Designing a minibinder for the chromophore lyase CpcT/CpeT

The target is the chromophore lyase CpcT/CpeT from Cyanophyceae, and the binder is a helical protein of 84 residues.

Target sequence: MSANPPIKALAQSLAGIFDNQRQAQETPTWFVPTRLWQYPLVQQIDGYYAMFVEQAPLLTPEQPYRQRLLLLSGHHDSDLEIIYRAFRDPAAIAGAAQTPERLASITSEDLLELPGCCLQVIQQGDRFIANPPEGAKCCFDYQGKTRQVELGFDLTPDCLYSRDRGVDPDSGNGLWGALMGAYEYRKHQPFPLPKTW

Starting binder: MPSDRERFEELKRKILRGFKGESSLSEVLKEGSRLDEEVAEEFLDFLVVFLMLFNGSRDDGYPDRSYDELKEEIREELRELRRR

The two are predicted to dock like this:
């Protein structure tokens, strides 16, 4: 059985290689030129269709700095959901978006849950609008320290407008990421969904 | 001699290339300390945003300072380098 049409449409729009080079050239102080890979997995994770996400500086792609696994679920275009997972050992998976044969070995044992780190996604035509559920906060402890992330994006067939940013859980001040507005990731290369989707 | 704007453009490239080649963070700060005030402020903003992205967005990173705090700490470092 394949993924239902809303999941396929979301995944197809997410899948690819993106960068914000145009934005960073126009507003270089506030937007670091960044490359983003979103690579669909062949295998399911915990019964979910999954996408590996990796970010690196545009000019030093061999130095990726962030990895996530997205678990996609939902039955209709108004109840799509993305659940974020972190990797237990980021160094063990770093660079895998550029050596994608490594992605086949990912299992749930490699992952950490991120409580509250999820998005509700609404499809409007060929656009997807993703926001945290009402009242949800993406807060988790890592090595004894509390982290908070504000997640969210708007997605068209060729652009991902990411609002992701780190915030101080006590003050709410922005610490990293989309501090001055959304990162405008343009897709430069689509990735086909594997036949297992 | 390259203008301060040209020097800043070269510094941006060094930072964005992850300090590869001849540059380190301390070398970039030393070069940045020679910029005039207006250009130096833009350099400082650029550098702080870059550093906070990589230090803060990593799972094993934890920024312990706000943007404004880190900016002021680096500004003080630049003042020290100017005195040399």
């Amino acid at each position: 059985m394949s993924a239902n049409p809303p999941i396929k449409a979301l995944a197809q729009s997410l899948a690819g290689i993106f960068d914000n080079q145009r934005q960073a050239q126009e507003t270089p102080t506030w937007f670091v030129p960044t490359r983003l890979w979103q690579y669909p997995l062949v295998q399911q994770i915990d019964g979910y269709y999954a996408m590996f996400v990796e970010q690196a500086p545009l000019l030093t792609p061999e130095q990726p700095y962030r990895q996530r696994l997205l678990l996609l679920s939902g039955h209709h275009d108004s109840d799509l959901e993305i659940i974020y997972r972190a990797f237990r050992d980021p160094a063990a998976i770093a660079g895998a978006a550029q050596t994608p044969e490594r992605l086949a070995s990912i299992t749930s044992e490699d992952l950490l849950e991120l409580p509250g780190c999820c998005l509700q996604v609404i499809q409007q035509g060929d656009r997807f609008i993703a926001n945290p559920p009402e009242g949800a906060k993406c807060c988790f402890d890592y090595q004894g320290k509390t982290r908070q992330v504000e997640l969210g994006f708007d997605l068209t067939p060729d652009c991902l407008y990411s609002r992701d940013r780190g915030v101080d859980p006590d003050s709410g001040n922005g610490l990293w990421g989309a501090l001055m507005g959304a990162y405008e990731y343009r897709k430069h290369q689509p990735f086909p969904l594997p036949k297992t989707w | 001699m390259p203008s301060d704007r040209e020097r800043f453009e070269e510094l941006k490239r060094k930072i964005l290339r992850g300090f590869k080649g001849e540059s380190s963070l301390s070398e970039v700060l030393k070069e940045g300390s020679r910029l005039d005030e207006e250009v130096a402020e833009e350099f400082l903003d650029f550098l702080v945003v870059f550093l906070m992205l990589f230090n803060g967005s990593r799972d094993d990173g934890y920024p312990d300072r706000s943007y404004d705090e880190l900016k002021e700490e680096i500004r003080e470092e630049l003042r020290e380098l100017r005195r040399r």

The site on the target spans a largely nonpolar stretch from P28 to P33, strand residues including Y65, R68 and R147, and a loop carrying L175 and W176. The binder meets it with helices 1, 3 and 4 and the loop after helix 3. Every structure and every effect on binding described here comes from computation, not experiment. Each step mutates the running best, initially the starting binder, and is compared with it.

1. Problem: What does L53D, in the binder's helix 3, do?

Solution: Predicted binding is reduced. L53 rests against target V32 and Y65, whereas the aspartate variant has no reliable modelled pose. A carboxylate is costly to strip of water, and these nonpolar surfaces probably offer little in return. Leucine stays.

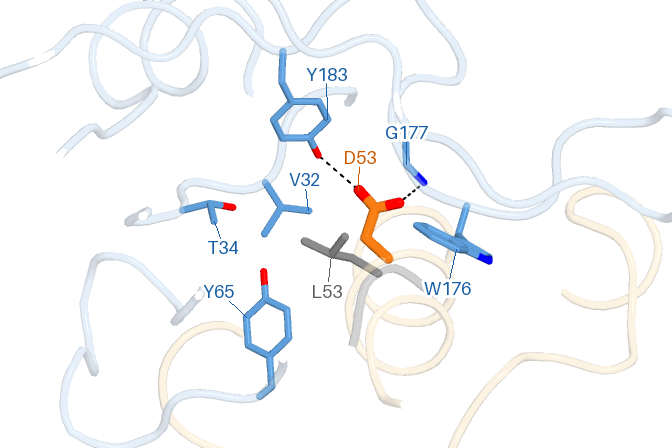
L53D near target V32, Y65 and W176, with the old side chain gray, the new one orange and target residues blue. Here and below, any dashes link polar atoms that lie close in one sampled model; some don't hold up in repeat predictions, and the text doesn't count them.

2. Problem: How does R58K, in the loop after helix 3, fare?

Solution: It is predicted to be strongly deleterious. Binder R58 lies against target Y65, and its backbone hydrogen-bonds to target R147. With lysine, the complex cannot be modelled confidently. The positive charge is preserved, so arginine's flat guanidinium group may be what suits the aromatic ring. Arginine is kept.

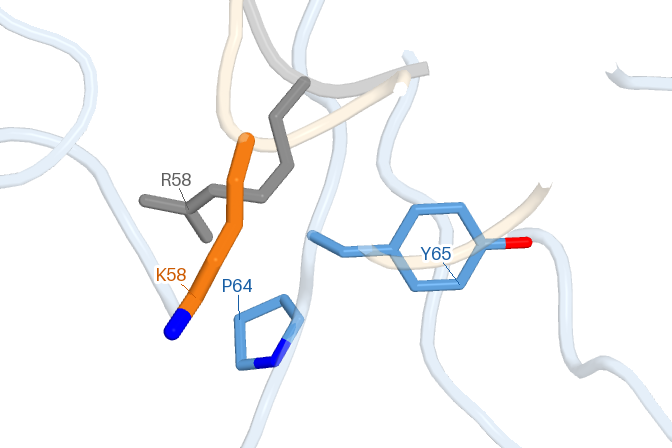
R58K beside target P64 and Y65.

3. Problem: What follows from L16F in helix 1?

Solution: Predicted binding is greatly reduced. Binder L16 contacts target P33, but the variant's placement is uncertain. Both side chains are hydrophobic, which suggests that the larger, rigid ring fits this space poorly. The mutation is dropped.

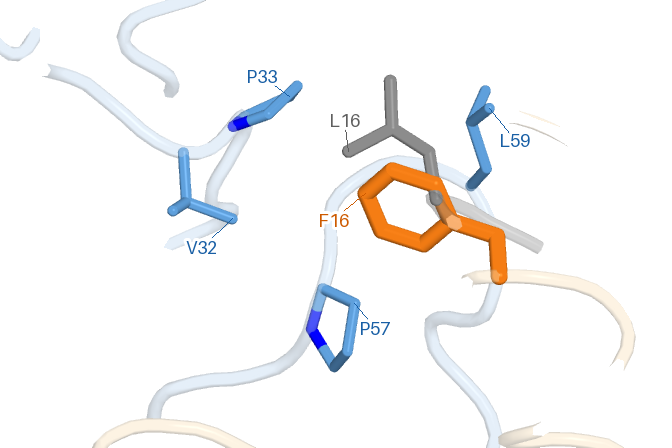
L16F with target V32, P33, P57 and L59.

4. Problem: What is the effect of F46Y in helix 3?

Solution: The predicted effect is strongly deleterious. Binder F46 sits against target P28, and no dependable pose emerges with tyrosine. The added hydroxyl may crowd its neighbours or lack a hydrogen-bond partner. Phenylalanine remains.

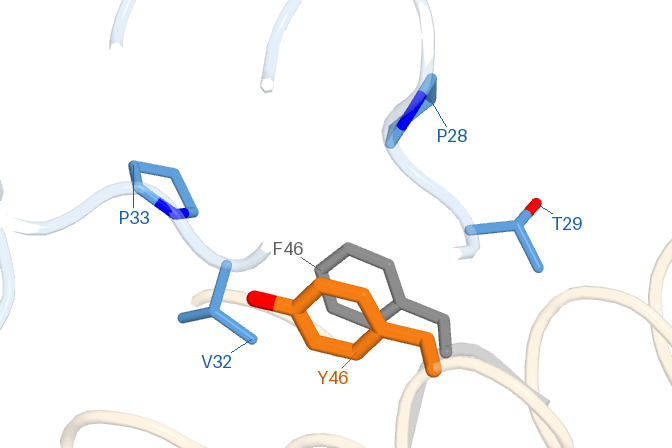
F46Y near target P28, T29, V32 and P33.

5. Problem: What happens with D59S, in the loop after helix 3?

Solution: Predicted binding is sharply reduced. Binder D59 forms a salt bridge with target R68 and a backbone hydrogen bond to target R147. The serine variant cannot be placed reliably. Being uncharged, serine cannot make the salt bridge, a plausible cause of the loss. Aspartate stays.

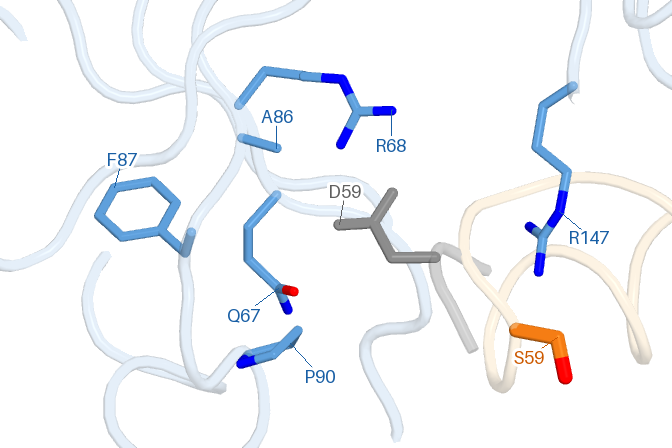
D59S laid onto the earlier design's pose, near target Q67, R68 and R147.

6. Problem: How does D59E fare at the same position?

Solution: It is predicted to be strongly deleterious, and the pose is again uncertain. Glutamate keeps the charge but adds a methylene. Pairing with target R68 while the backbone holds R147 therefore seems to require aspartate's exact reach as well as its charge. The running best stands.

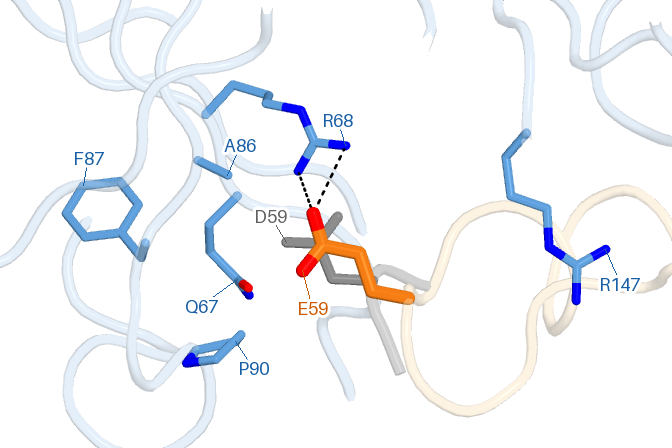
D59E near target Q67, R68 and R147.

7. Problem: What does M52L do in helix 3?

Solution: A large reduction in binding is predicted. Binder M52 leans on target L175, while the leucine variant yields no trustworthy complex. Methionine's flexible, unbranched chain may reach a surface that the shorter, branched leucine cannot. Methionine is retained.

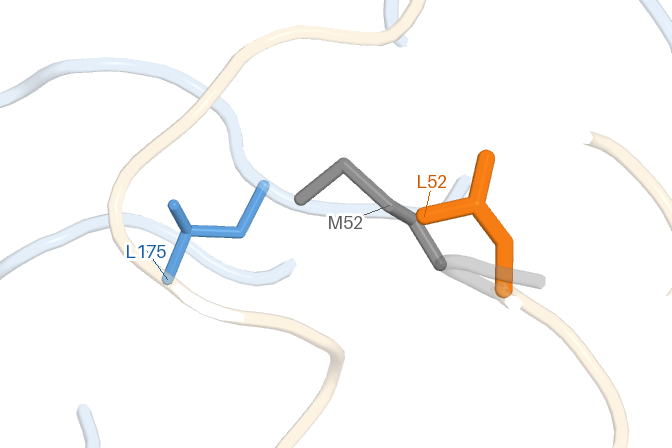
M52L beside target L175.

8. Problem: What comes of F54V, also in helix 3?

Solution: Predicted binding is improved. Binder F54 packs against target P57 and Y65, which valine only grazes, and binder D45 loses its contact with target T29. These losses do not explain the gain, though removing a bulky ring might let the helix settle more comfortably. F54V enters the running best.

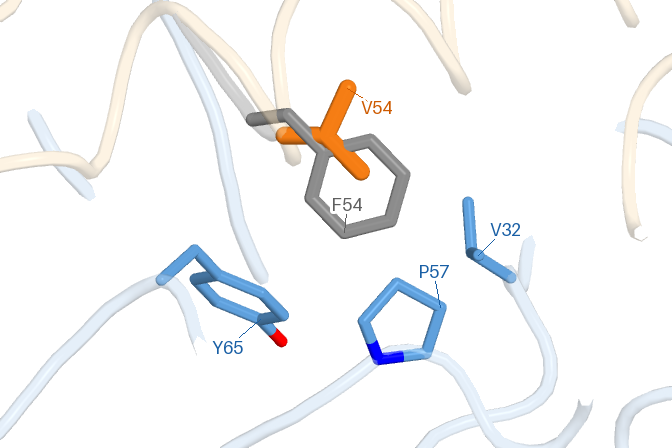
F54V with target V32, P57 and Y65.

9. Problem: What is the effect of R58Q in the binder's loop?

Solution: It is predicted to be deleterious. Glutamine still contacts target Y65, hydrogen-bonds to that residue's backbone and also touches R66. Elsewhere, the backbone of binder D60 bonds to target Y142, and binder Y62 meets target W176. However, the backbone hydrogen bond from position 58 to target R147 disappears. That loss may outweigh the additions and, as with lysine, the guanidinium group may be missed. Arginine stays.

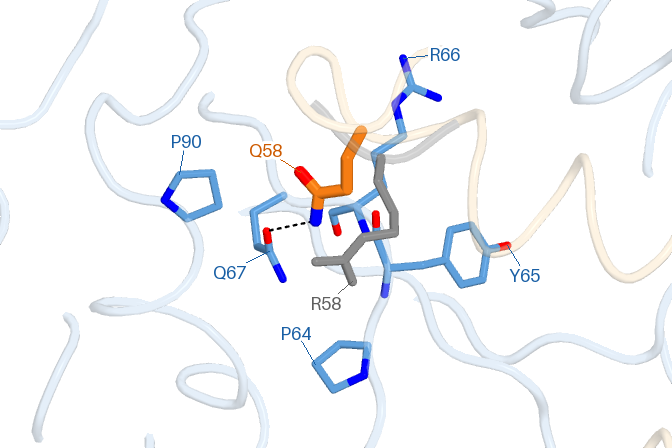
R58Q near target P64, Y65 and R66.

10. Problem: What happens with D59I in the same loop?

Solution: Predicted binding is greatly reduced, with no convincing pose. Isoleucine offers only hydrocarbon where aspartate pairs with target R68. Together with serine and glutamate, this points to a need for a short, acidic side chain. The mutation is discarded.

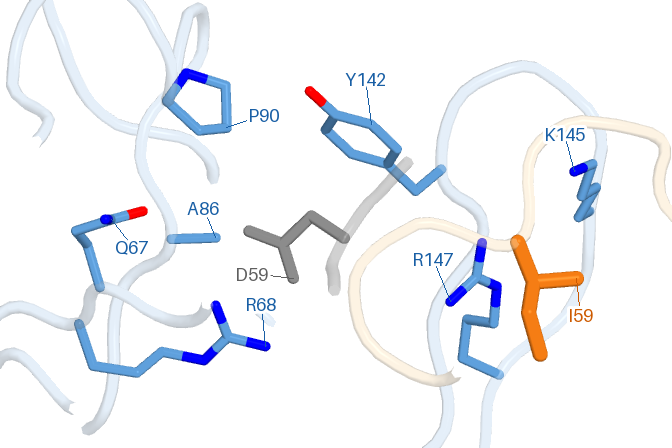
D59I laid onto the earlier design's pose, near target R68, Y142 and R147.

11. Problem: How does S57D, at the end of helix 3, fare?

Solution: The mutation is predicted to be strongly deleterious. Binder S57 nestles against target Y65 and W176, and the aspartate variant cannot be positioned with confidence. A larger, charged group probably sits poorly beside these two aromatic residues. Serine is kept.

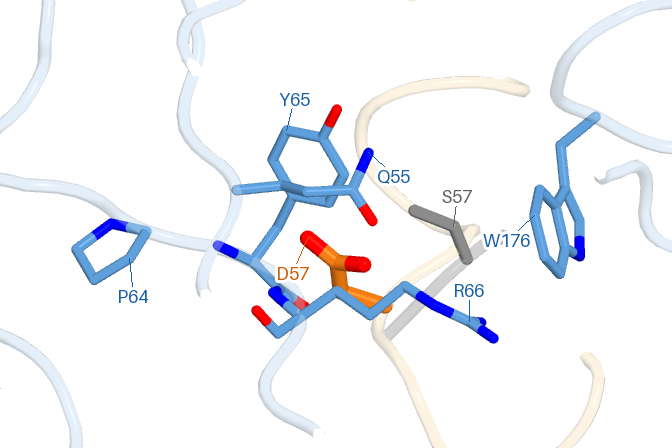
S57D laid onto the earlier design's pose, near target Y65, R66 and W176.

12. Problem: What does E9L do in helix 1?

Solution: It is predicted to be beneficial. Neither glutamate nor leucine touches the target consistently here, although binder R58 gains a hydrogen bond to the backbone of target P64. The effect looks indirect: leucine favors helices and might steady the binder, but the local contacts give no explanation. E9L is carried forward alongside F54V.

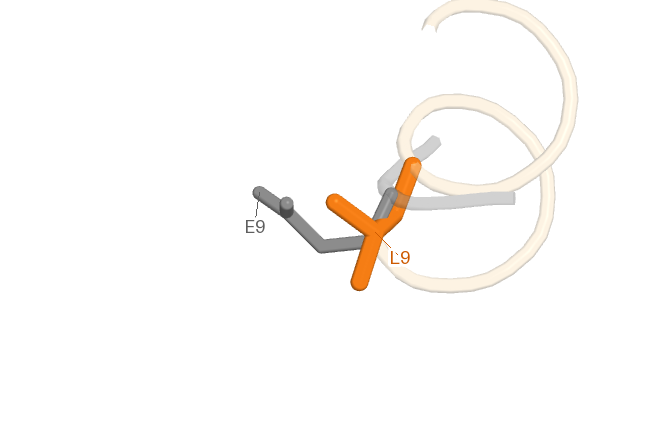
E9L, with no target residue close enough to be drawn.

13. Problem: What follows from D45S in helix 3?

Solution: Predicted binding is markedly reduced. Binder D45 lies against target W30, whereas serine loses that contact and only brushes T29. Serine is probably too small to cover the tryptophan ring, although the swap also removes a charge. Aspartate remains.

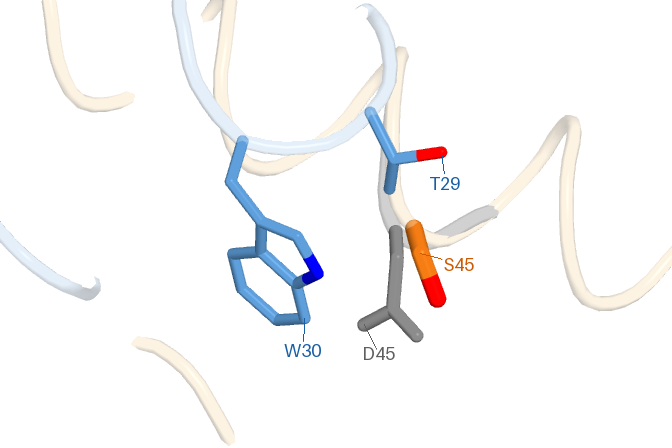
D45S beside target T29 and W30.

14. Problem: What is the effect of K12R in helix 1?

Solution: Predicted binding is improved. Binder K12 makes only glancing contact with target P28. Arginine packs against that proline and hydrogen-bonds to the backbone of target A24, P28 and F31. Its guanidinium group can donate to several carbonyl oxygens at once, which likely accounts for the gain. Binder L9 now also contacts P28, while binder F46 no longer does. K12R joins the running best.

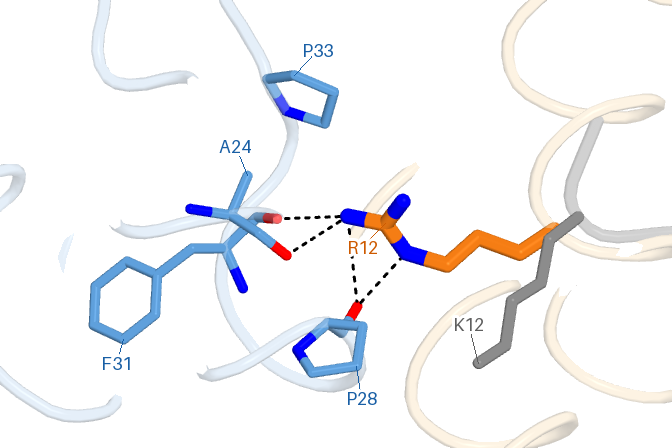
K12R with target A24, P28, F31 and P33.

15. Problem: How does D45N, in helix 3, fare?

Solution: It is predicted to be neutral. Asparagine preserves the contact with target W30, although binder E42 loses a hydrogen bond to target T29. Set beside the serine result, this suggests that size and shape matter more than charge at position 45. The running best keeps aspartate.

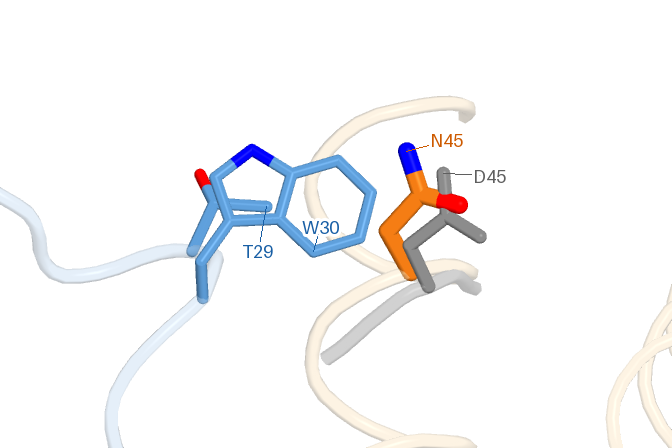
D45N beside target T29 and W30.

The best design overall is E9L/K12R/F54V. Its predicted binding is greatly improved over the starting binder, and its interface is modelled with confidence.

Final binder: MPSDRERFLELRRKILRGFKGESSLSEVLKEGSRLDEEVAEEFLDFLVVFLMLVNGSRDDGYPDRSYDELKEEIREELRELRRR

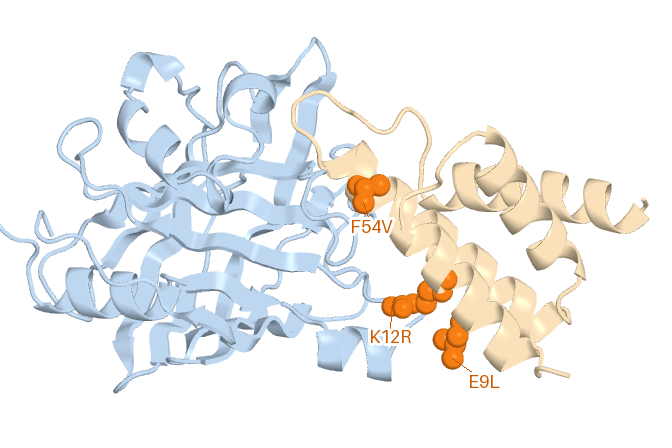
The whole final complex, with the target pale blue, the binder pale orange and side chains that differ from the start as orange spheres.

What does this target want from a binder? Along the target's P28 to P33 stretch, the predictions favor arginine at binder position 12 to engage the backbone, leucine at 9 and 16, phenylalanine at 46, and aspartate or asparagine at 45 against W30. Around target Y65, L175 and W176, they favor flexible methionine at 52, nonpolar leucine at 53 and small serine at 57, with valine preferred to phenylalanine at 54. In the binder's loop, they favor arginine at 58 against target Y65 and aspartate at 59 to pair with target R68, both with backbone hydrogen bonds to R147.

The predictions argue against acidic side chains at 53 and 57, a ring at 16, an added hydroxyl at 46 and shrinking position 45. Even the conservative swaps M52L, R58K and D59E are predicted to be strongly deleterious, so matching charge or hydrophobicity seems insufficient here without the matching shape.